# Antibody substitutions against the S4 domain of YtzG

A loop tyrosine, followed by a glycine and a glutamate, stands out on the S4 RNA-binding domain of YtzG, an uncharacterized RNA pseudouridine synthase from Bacillus subtilis. The binder is an antibody Fv modeled across this loop and a neighboring helix. All structures here are computed, so read every effect on binding as a prediction, not a measurement.

Target sequence: MRLDKLLANSGYGSRKEVKAVVKAGAVMIDGKPAKDVKEHVDPDTQEVTVYGEPVDYREFIYLMM

Starting antibody: VH: QVQLVQSGAEVKKPGASVKVSCKAFGYDVTRRVIHWVRQAPGQGLEWVGWISFYLGETNYAQKFQGRVTMTRDTSISTAYMELSRLRSDDTAVYYCARLNSPRAALDIWGQGTMVTVSS VL: DIQMTQSPSSVSASVGDRVTIACRASESIDILLNWYQQRPGKAPQLLIYAADRLQSGVPSRFSGSGSGTDFTLTINSLQPEDFATYYCQQGWLSPATFGGGTKLEIK

The predicted pose of the binder on its target:
Amino acid sequence: MRLDKLLANSGYGSRKEVKAVVKAGAVMIDGKPAKDVKEHVDPDTQEVTVYGEPVDYREFIYLMM
Amino acid sequence: QVQLVQSGAEVKKPGASVKVSCKAFGYDVTRRVIHWVRQAPGQGLEWVGWISFYLGETNYAQKFQGRVTMTRDTSISTAYMELSRLRSDDTAVYYCARLNSPRAALDIWGQGTMVTVSS
Amino acid sequence: DIQMTQSPSSVSASVGDRVTIACRASESIDILLNWYQQRPGKAPQLLIYAADRLQSGVPSRFSGSGSGTDFTLTINSLQPEDFATYYCQQGWLSPATFGGGTKLEIK
Repeated sequence: MRLDKLLANSGYGSRKEVKAVVKAGAVMIDGKPAKDVKEHVDPDTQEVTVYGEPVDYREFIYLMM
Repeated sequence: QVQLVQSGAEVKKPGASVKVSCKAFGYDVTRRVIHWVRQAPGQGLEWVGWISFYLGETNYAQKFQGRVTMTRDTSISTAYMELSRLRSDDTAVYYCARLNSPRAALDIWGQGTMVTVSS
Repeated sequence: DIQMTQSPSSVSASVGDRVTIACRASESIDILLNWYQQRPGKAPQLLIYAADRLQSGVPSRFSGSGSGTDFTLTINSLQPEDFATYYCQQGWLSPATFGGGTKLEIK
């Protein structure tokens, strides 16, 4: 899924706030800074952190387990 | 209620070490980050570093590199900051603060721990 | 490191006044600027995040504005509890850096 969608669905604010956080280099994908808000990420196999906190995008993931 | 409770005041001599604790209540620490910020008497706020409970990752201000060690014990929801080779200009109130990563801000602060370094 | 410069360093005002505090970053921090209030003998408390977003429980007389390098905290109709020291802080990069503070005193 797109990184900006993952972050928005995980409570990381508006598009403006998400862009600022990614631009700051604070979003890590498997320990490496994300390059673009449009970058593709697989939250089931890749670890996403923001300022050192793992993203919890699971609002309703009961059907996937 | 969410709060951070710090260990009590310390009086140390130059050259000693101090270890300050910060215990979290009211939330799950396992994926969270704690920042440490100090304030010398009559002065502003100075960032010391942060520690993540998740994998124990740390990031220290360059000024403290080699003298500060941050650790955590997830089983008791507690973060620690140890500062070694103390000198008189390390006299300050040391705060722990919780990162709210969606807000890129420190939303909950401990009450502070006064560390006094004097001969 | 990103240097944060606050002005004024202190201001005297009366209850009911409107006060504006400025904060300037040495390089762009986009909107990632926070404001904290510290009452004497107490820990700082978050007031505003993301330049203009009020933290939960913060009265609406507080407002923030700005982006890039220039930011402002405004307090409308000062109350007795607002006499404190105010700090800006950039949430953009490590090390997180604070402004030098603005002490708001009763006239």

Residues are numbered sequentially along each chain. Each design makes one substitution in the working design, meaning the best so far, and is compared with it.

## The light chain at the helix and tyrosine

What does light-chain L32V do?

Prediction: Predicted affinity decreases sharply. Leucine rests against A20 and V21 of the target helix, whereas the valine design cannot be placed on the target with confidence. Valine, one carbon smaller, may cover this hydrophobic patch too poorly. Leucine stays.

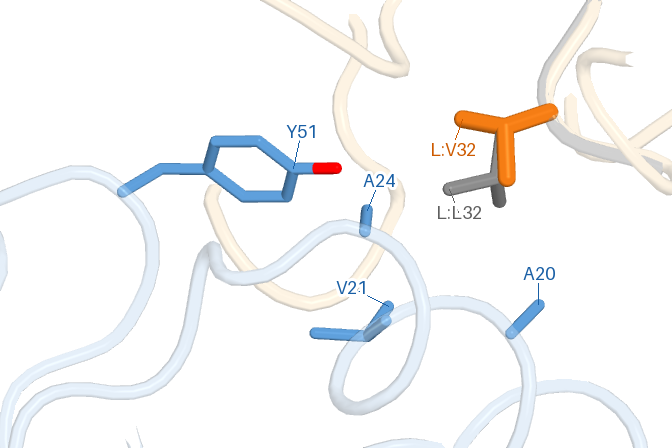
Light-chain L32V is overlaid on the earlier pose, with the old side chain gray, the new one orange, and target A20, V21, A24 and Y51 blue. These views use one predicted model apiece and draw its polar contacts as dashes; the text counts only contacts that most of the models share.

How does light-chain G91L fare?

Prediction: It increases predicted affinity and joins the working design. The backbone hydrogen bond to target Y51 persists, the new side chain touches that tyrosine, and heavy-chain W50 gains contact with target G52. The benefit could come from added packing or simply from replacing a flexible glycine in CDR-L3.

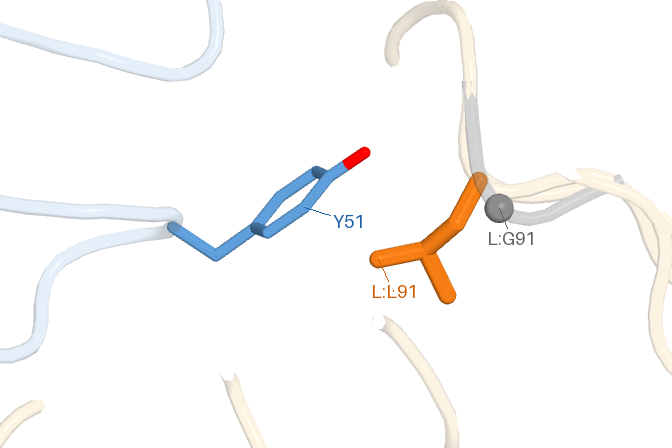
Light-chain G91L is shown with target Y51.

## The heavy-chain loops and target Y51 to P54

What follows from heavy-chain R31W?

Prediction: Predicted affinity decreases, so arginine remains. Either side chain lies against target P54, but heavy-chain W50 loses its contact with target G52. The large ring finds no new partner, and removing a positive charge may be unhelpful near this acidic stretch of the target.

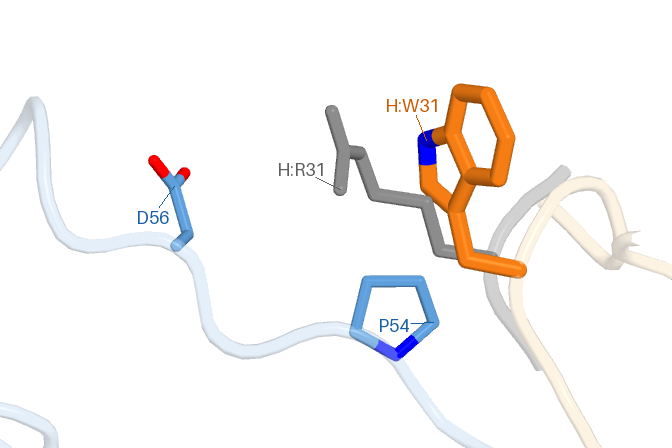
Heavy-chain R31W appears beside target P54 and D56.

What is the effect of heavy-chain L106F?

Prediction: Predicted affinity increases, and F106 is carried forward. Neither residue touches the target consistently, and heavy-chain W50 and S52 lose their contacts with target G52, so the contacts do not explain the gain. Phenylalanine might support CDR-H3 from within the antibody.

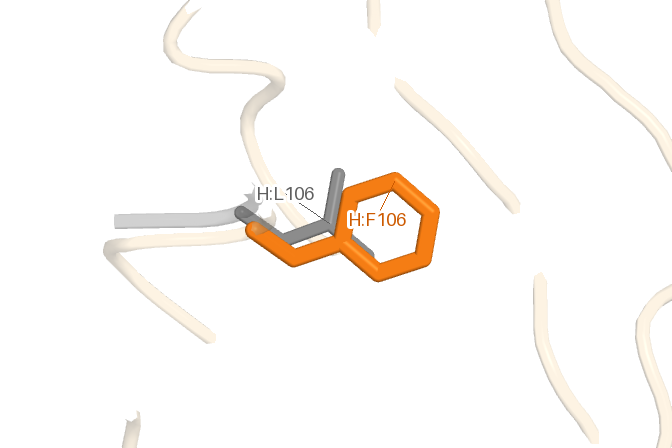
Heavy-chain L106F is shown with no target residue close enough to draw.

How does heavy-chain V33F compare?

Prediction: There is a large decrease in predicted affinity. Like valine, phenylalanine meets target G52 and E53 and makes a backbone hydrogen bond to E53, but heavy-chain L99 loses contact with that glutamate. The ring may be too bulky for such a close approach to the target loop. Valine is kept.

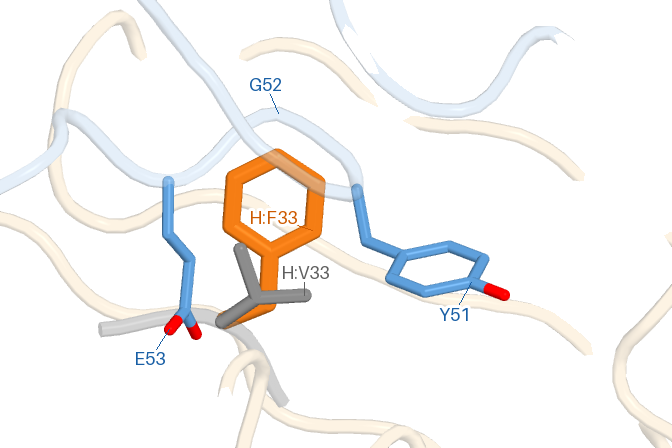
Heavy-chain V33F is drawn with target Y51, G52 and E53.

What happens with heavy-chain R32S?

Prediction: Predicted affinity decreases steeply, and the substitution is dropped. Arginine forms a salt bridge with target E53, which serine only grazes. Heavy-chain V33 also loses its backbone hydrogen bond to E53, and heavy-chain L99 its packing there. Heavy-chain S101 adjusts its contacts with target Y12 and V50, apparently without compensating. The arginine probably both pairs with the glutamate and positions it for other partners.

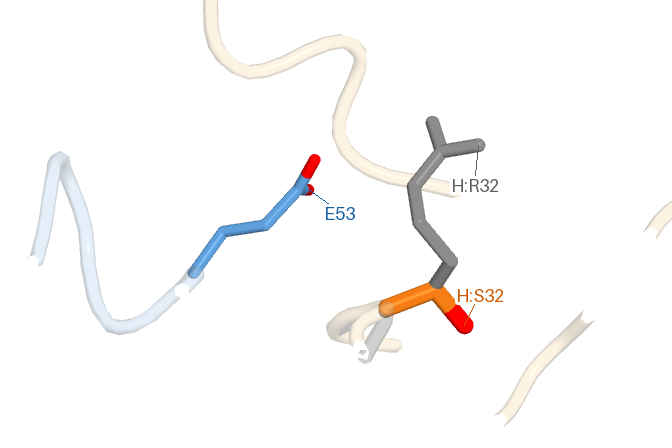
Heavy-chain R32S is shown next to target E53.

What does heavy-chain A104R do?

Prediction: It greatly decreases predicted affinity. Alanine in CDR-H3 sits against target Y51, but with arginine the modeling yields no reliable arrangement of the complex. A long, charged side chain plausibly cannot fit where a methyl group meets the tyrosine. The working design retains alanine.

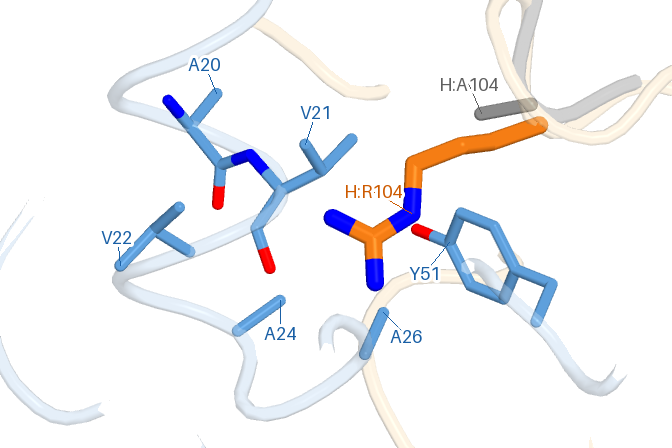
Heavy-chain A104R is overlaid on the earlier pose among target A20, V21, V22, A24, A26 and Y51.

## The first and second heavy-chain loops

How does heavy-chain L55K fare?

Prediction: Predicted affinity increases. Leucine at this CDR-H2 position has no lasting contact with the target, while lysine forms a salt bridge with E47 on a target strand. Its long, flexible side chain likely adds a favorable charge pair with little disturbance to the rest. K55 enters the working design.

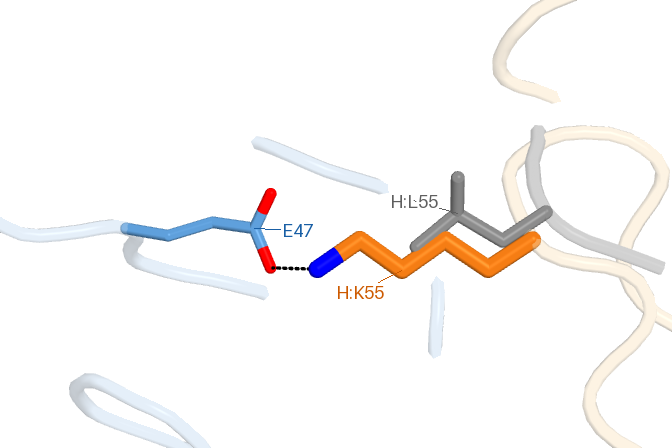
Heavy-chain L55K appears with target E47.

What follows from heavy-chain I34M?

Prediction: Predicted affinity is essentially unchanged. Although the preceding CDR-H1 residues touch the target, neither isoleucine nor methionine does so steadily. The antibody seems to accommodate either hydrophobic side chain, and isoleucine stays.

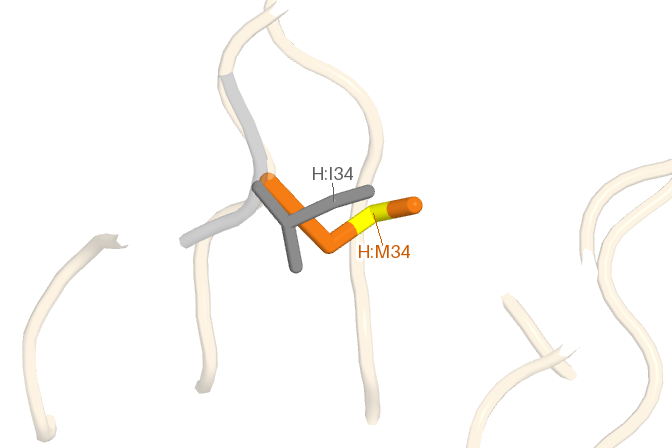
Heavy-chain I34M is shown without target residues, none being near enough.

## The flanks of the interface

What is the effect of light-chain D30R?

Prediction: The design shows a large decrease in predicted affinity and is set aside. Aspartate touches target A20 and forms a salt bridge with target K23. Arginine contacts both but cannot make that bridge, and light-chain I31 slips away from A20. Replacing attraction with two neighboring positive charges is the likely cost.

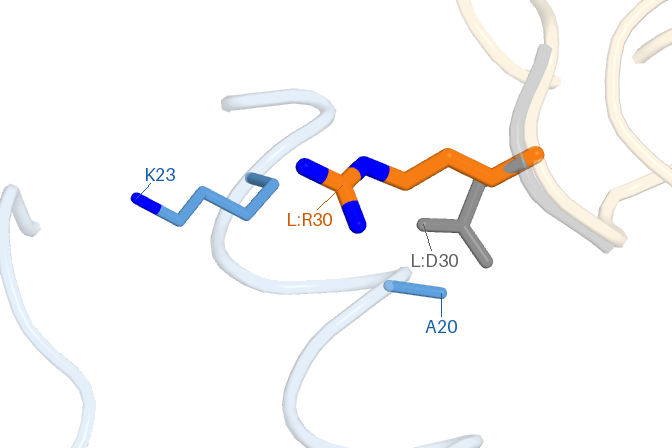
Light-chain D30R is drawn beside target A20 and K23.

How does heavy-chain Y54F compare?

Prediction: Predicted affinity holds about level, and tyrosine is retained. Removing the hydroxyl removes a hydrogen bond to target E47, but the ring still lies against target E47 and P54. This suggests the hydrogen bond adds little, at least while heavy-chain K55 also engages that glutamate.

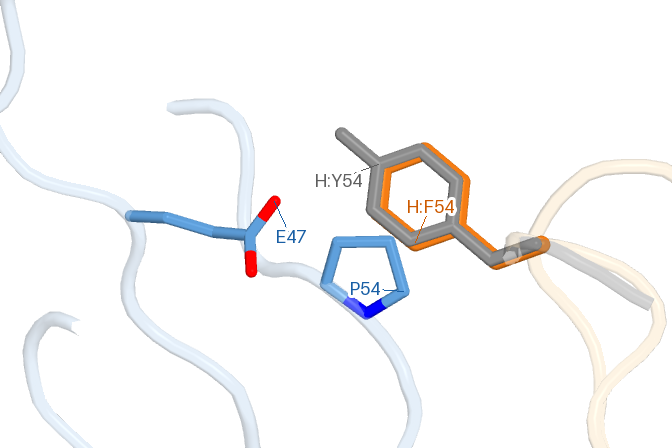
Heavy-chain Y54F is shown with target E47 and P54.

## The center of the target loop

What happens with heavy-chain L99H?

Prediction: Predicted affinity decreases sharply. Leucine spans target Y51 and E53, whereas histidine keeps only Y51. Heavy-chain S101 also loses its hydrogen bond to target Y12 and its packing against target V50 and E53. Heavy-chain W50 and S52 gain contacts around target G52, seemingly too little in return. A flat, polar ring may unsettle the fit of CDR-H3, and leucine stays.

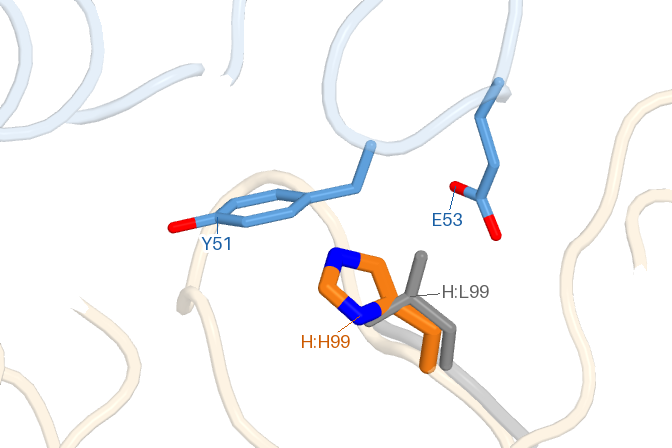
Heavy-chain L99H appears with target Y51 and E53.

What does heavy-chain V33R do?

Prediction: It decreases predicted affinity and is not kept. The backbone hydrogen bond to target E53 survives, but valine's packing against target G52 and E53 gives way to a hydrogen bond to the backbone of target Y51. Heavy-chain Y54 loses its hold on target E47 and P54. New salt bridges, from heavy-chain R31 to target E47 and light-chain D52 to target K16, do not rescue the design. As with phenylalanine, excess size is a plausible cause.

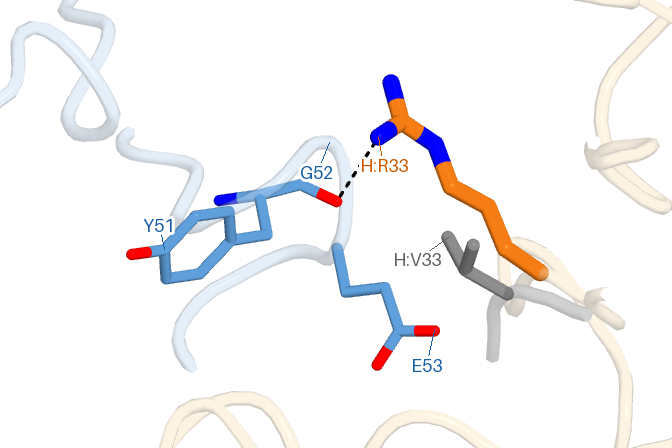
Heavy-chain V33R is drawn with target Y51, G52 and E53.

## Aliphatic side chains around target Y51

How does light-chain L32I fare?

Prediction: There is no appreciable change in predicted affinity, so leucine remains. Isoleucine preserves the contacts with target A20 and V21. Because it branches near the backbone just as valine does, valine's poor showing probably reflects its smaller size more than its branching.

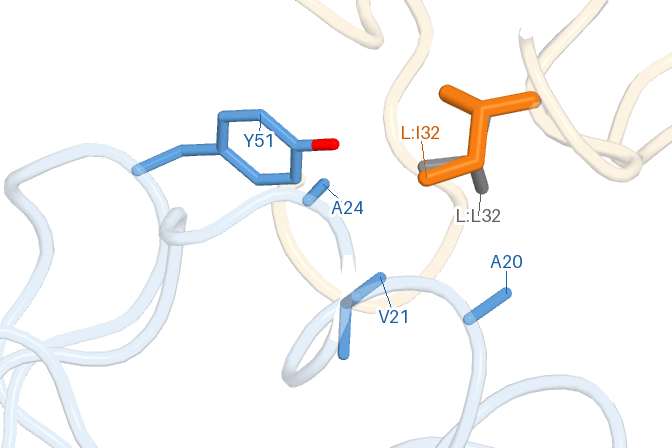
Light-chain L32I is shown among target A20, V21, A24 and Y51.

What follows from heavy-chain L99I?

Prediction: Predicted affinity stays about the same, and the working design keeps leucine. Isoleucine maintains contact with target E53 but gives up target Y51, which heavy-chain S101 now touches. Set beside histidine, this suggests that an aliphatic side chain against the glutamate matters more than direct contact with the tyrosine.

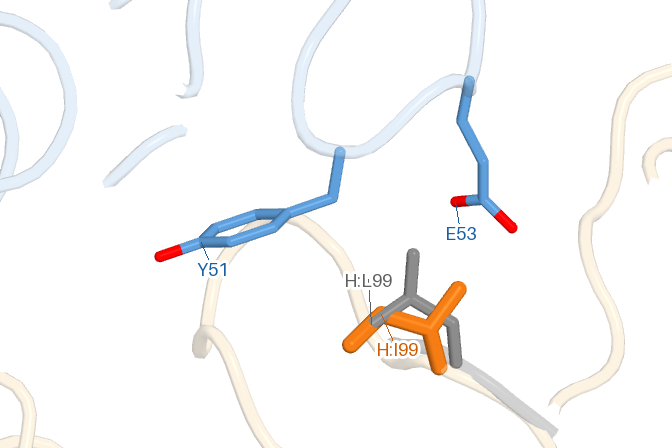
Heavy-chain L99I appears beside target Y51 and E53.

What is the effect of light-chain L91A?

Prediction: It leaves predicted affinity roughly unchanged, and leucine stays. Alanine keeps the backbone hydrogen bond to target Y51 while losing the packing against it. The earlier gain over glycine may therefore owe more to a steadier backbone than to leucine's bulk.

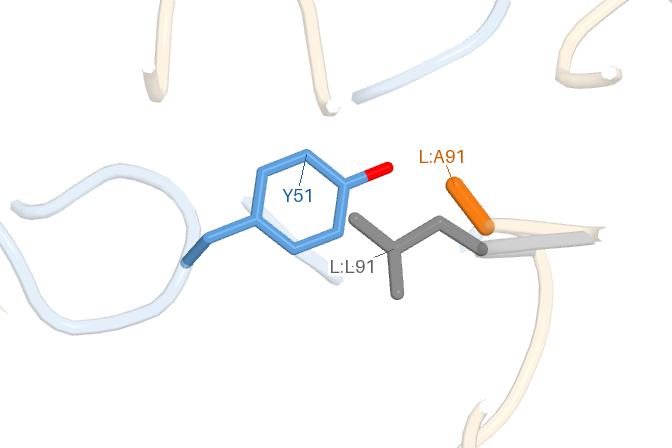
Light-chain L91A is drawn with target Y51.

## The whole interface

The best design overall combines light-chain G91L with heavy-chain L55K/L106F. Its predicted affinity is far higher than that of the starting antibody, and its interface is modeled with confidence.

Final antibody: VH: QVQLVQSGAEVKKPGASVKVSCKAFGYDVTRRVIHWVRQAPGQGLEWVGWISFYKGETNYAQKFQGRVTMTRDTSISTAYMELSRLRSDDTAVYYCARLNSPRAAFDIWGQGTMVTVSS VL: DIQMTQSPSSVSASVGDRVTIACRASESIDILLNWYQQRPGKAPQLLIYAADRLQSGVPSRFSGSGSGTDFTLTINSLQPEDFATYYCQQLWLSPATFGGGTKLEIK

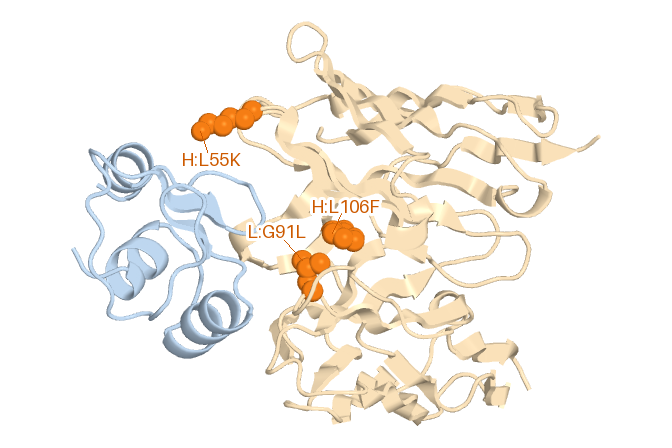
The final complex shows the target in pale blue and the antibody in pale orange, with side chains that differ from the start as orange spheres.

At the target loop, the predictions favor surrounding E53 with a positive charge at heavy-chain 32, a compact valine at heavy-chain 33, and leucine or isoleucine at heavy-chain 99. Beside target Y51, they favor a small alanine at heavy-chain 104 and leucine or alanine at light-chain 91. Target E47 is best matched by lysine at heavy-chain 55, with either tyrosine or phenylalanine at heavy-chain 54. Away from direct contact, phenylalanine is preferred to leucine at heavy-chain 106.

Along the target helix, the predictions favor a negative charge at light-chain 30 facing target K23, and leucine or isoleucine at light-chain 32 covering target A20 and V21. They argue against reversing that charge or shrinking that hydrophobic side chain. On the heavy chain, they disfavor bulky residues at 33 and 104, histidine at 99, tryptophan at 31, and giving up the salt bridge at 32.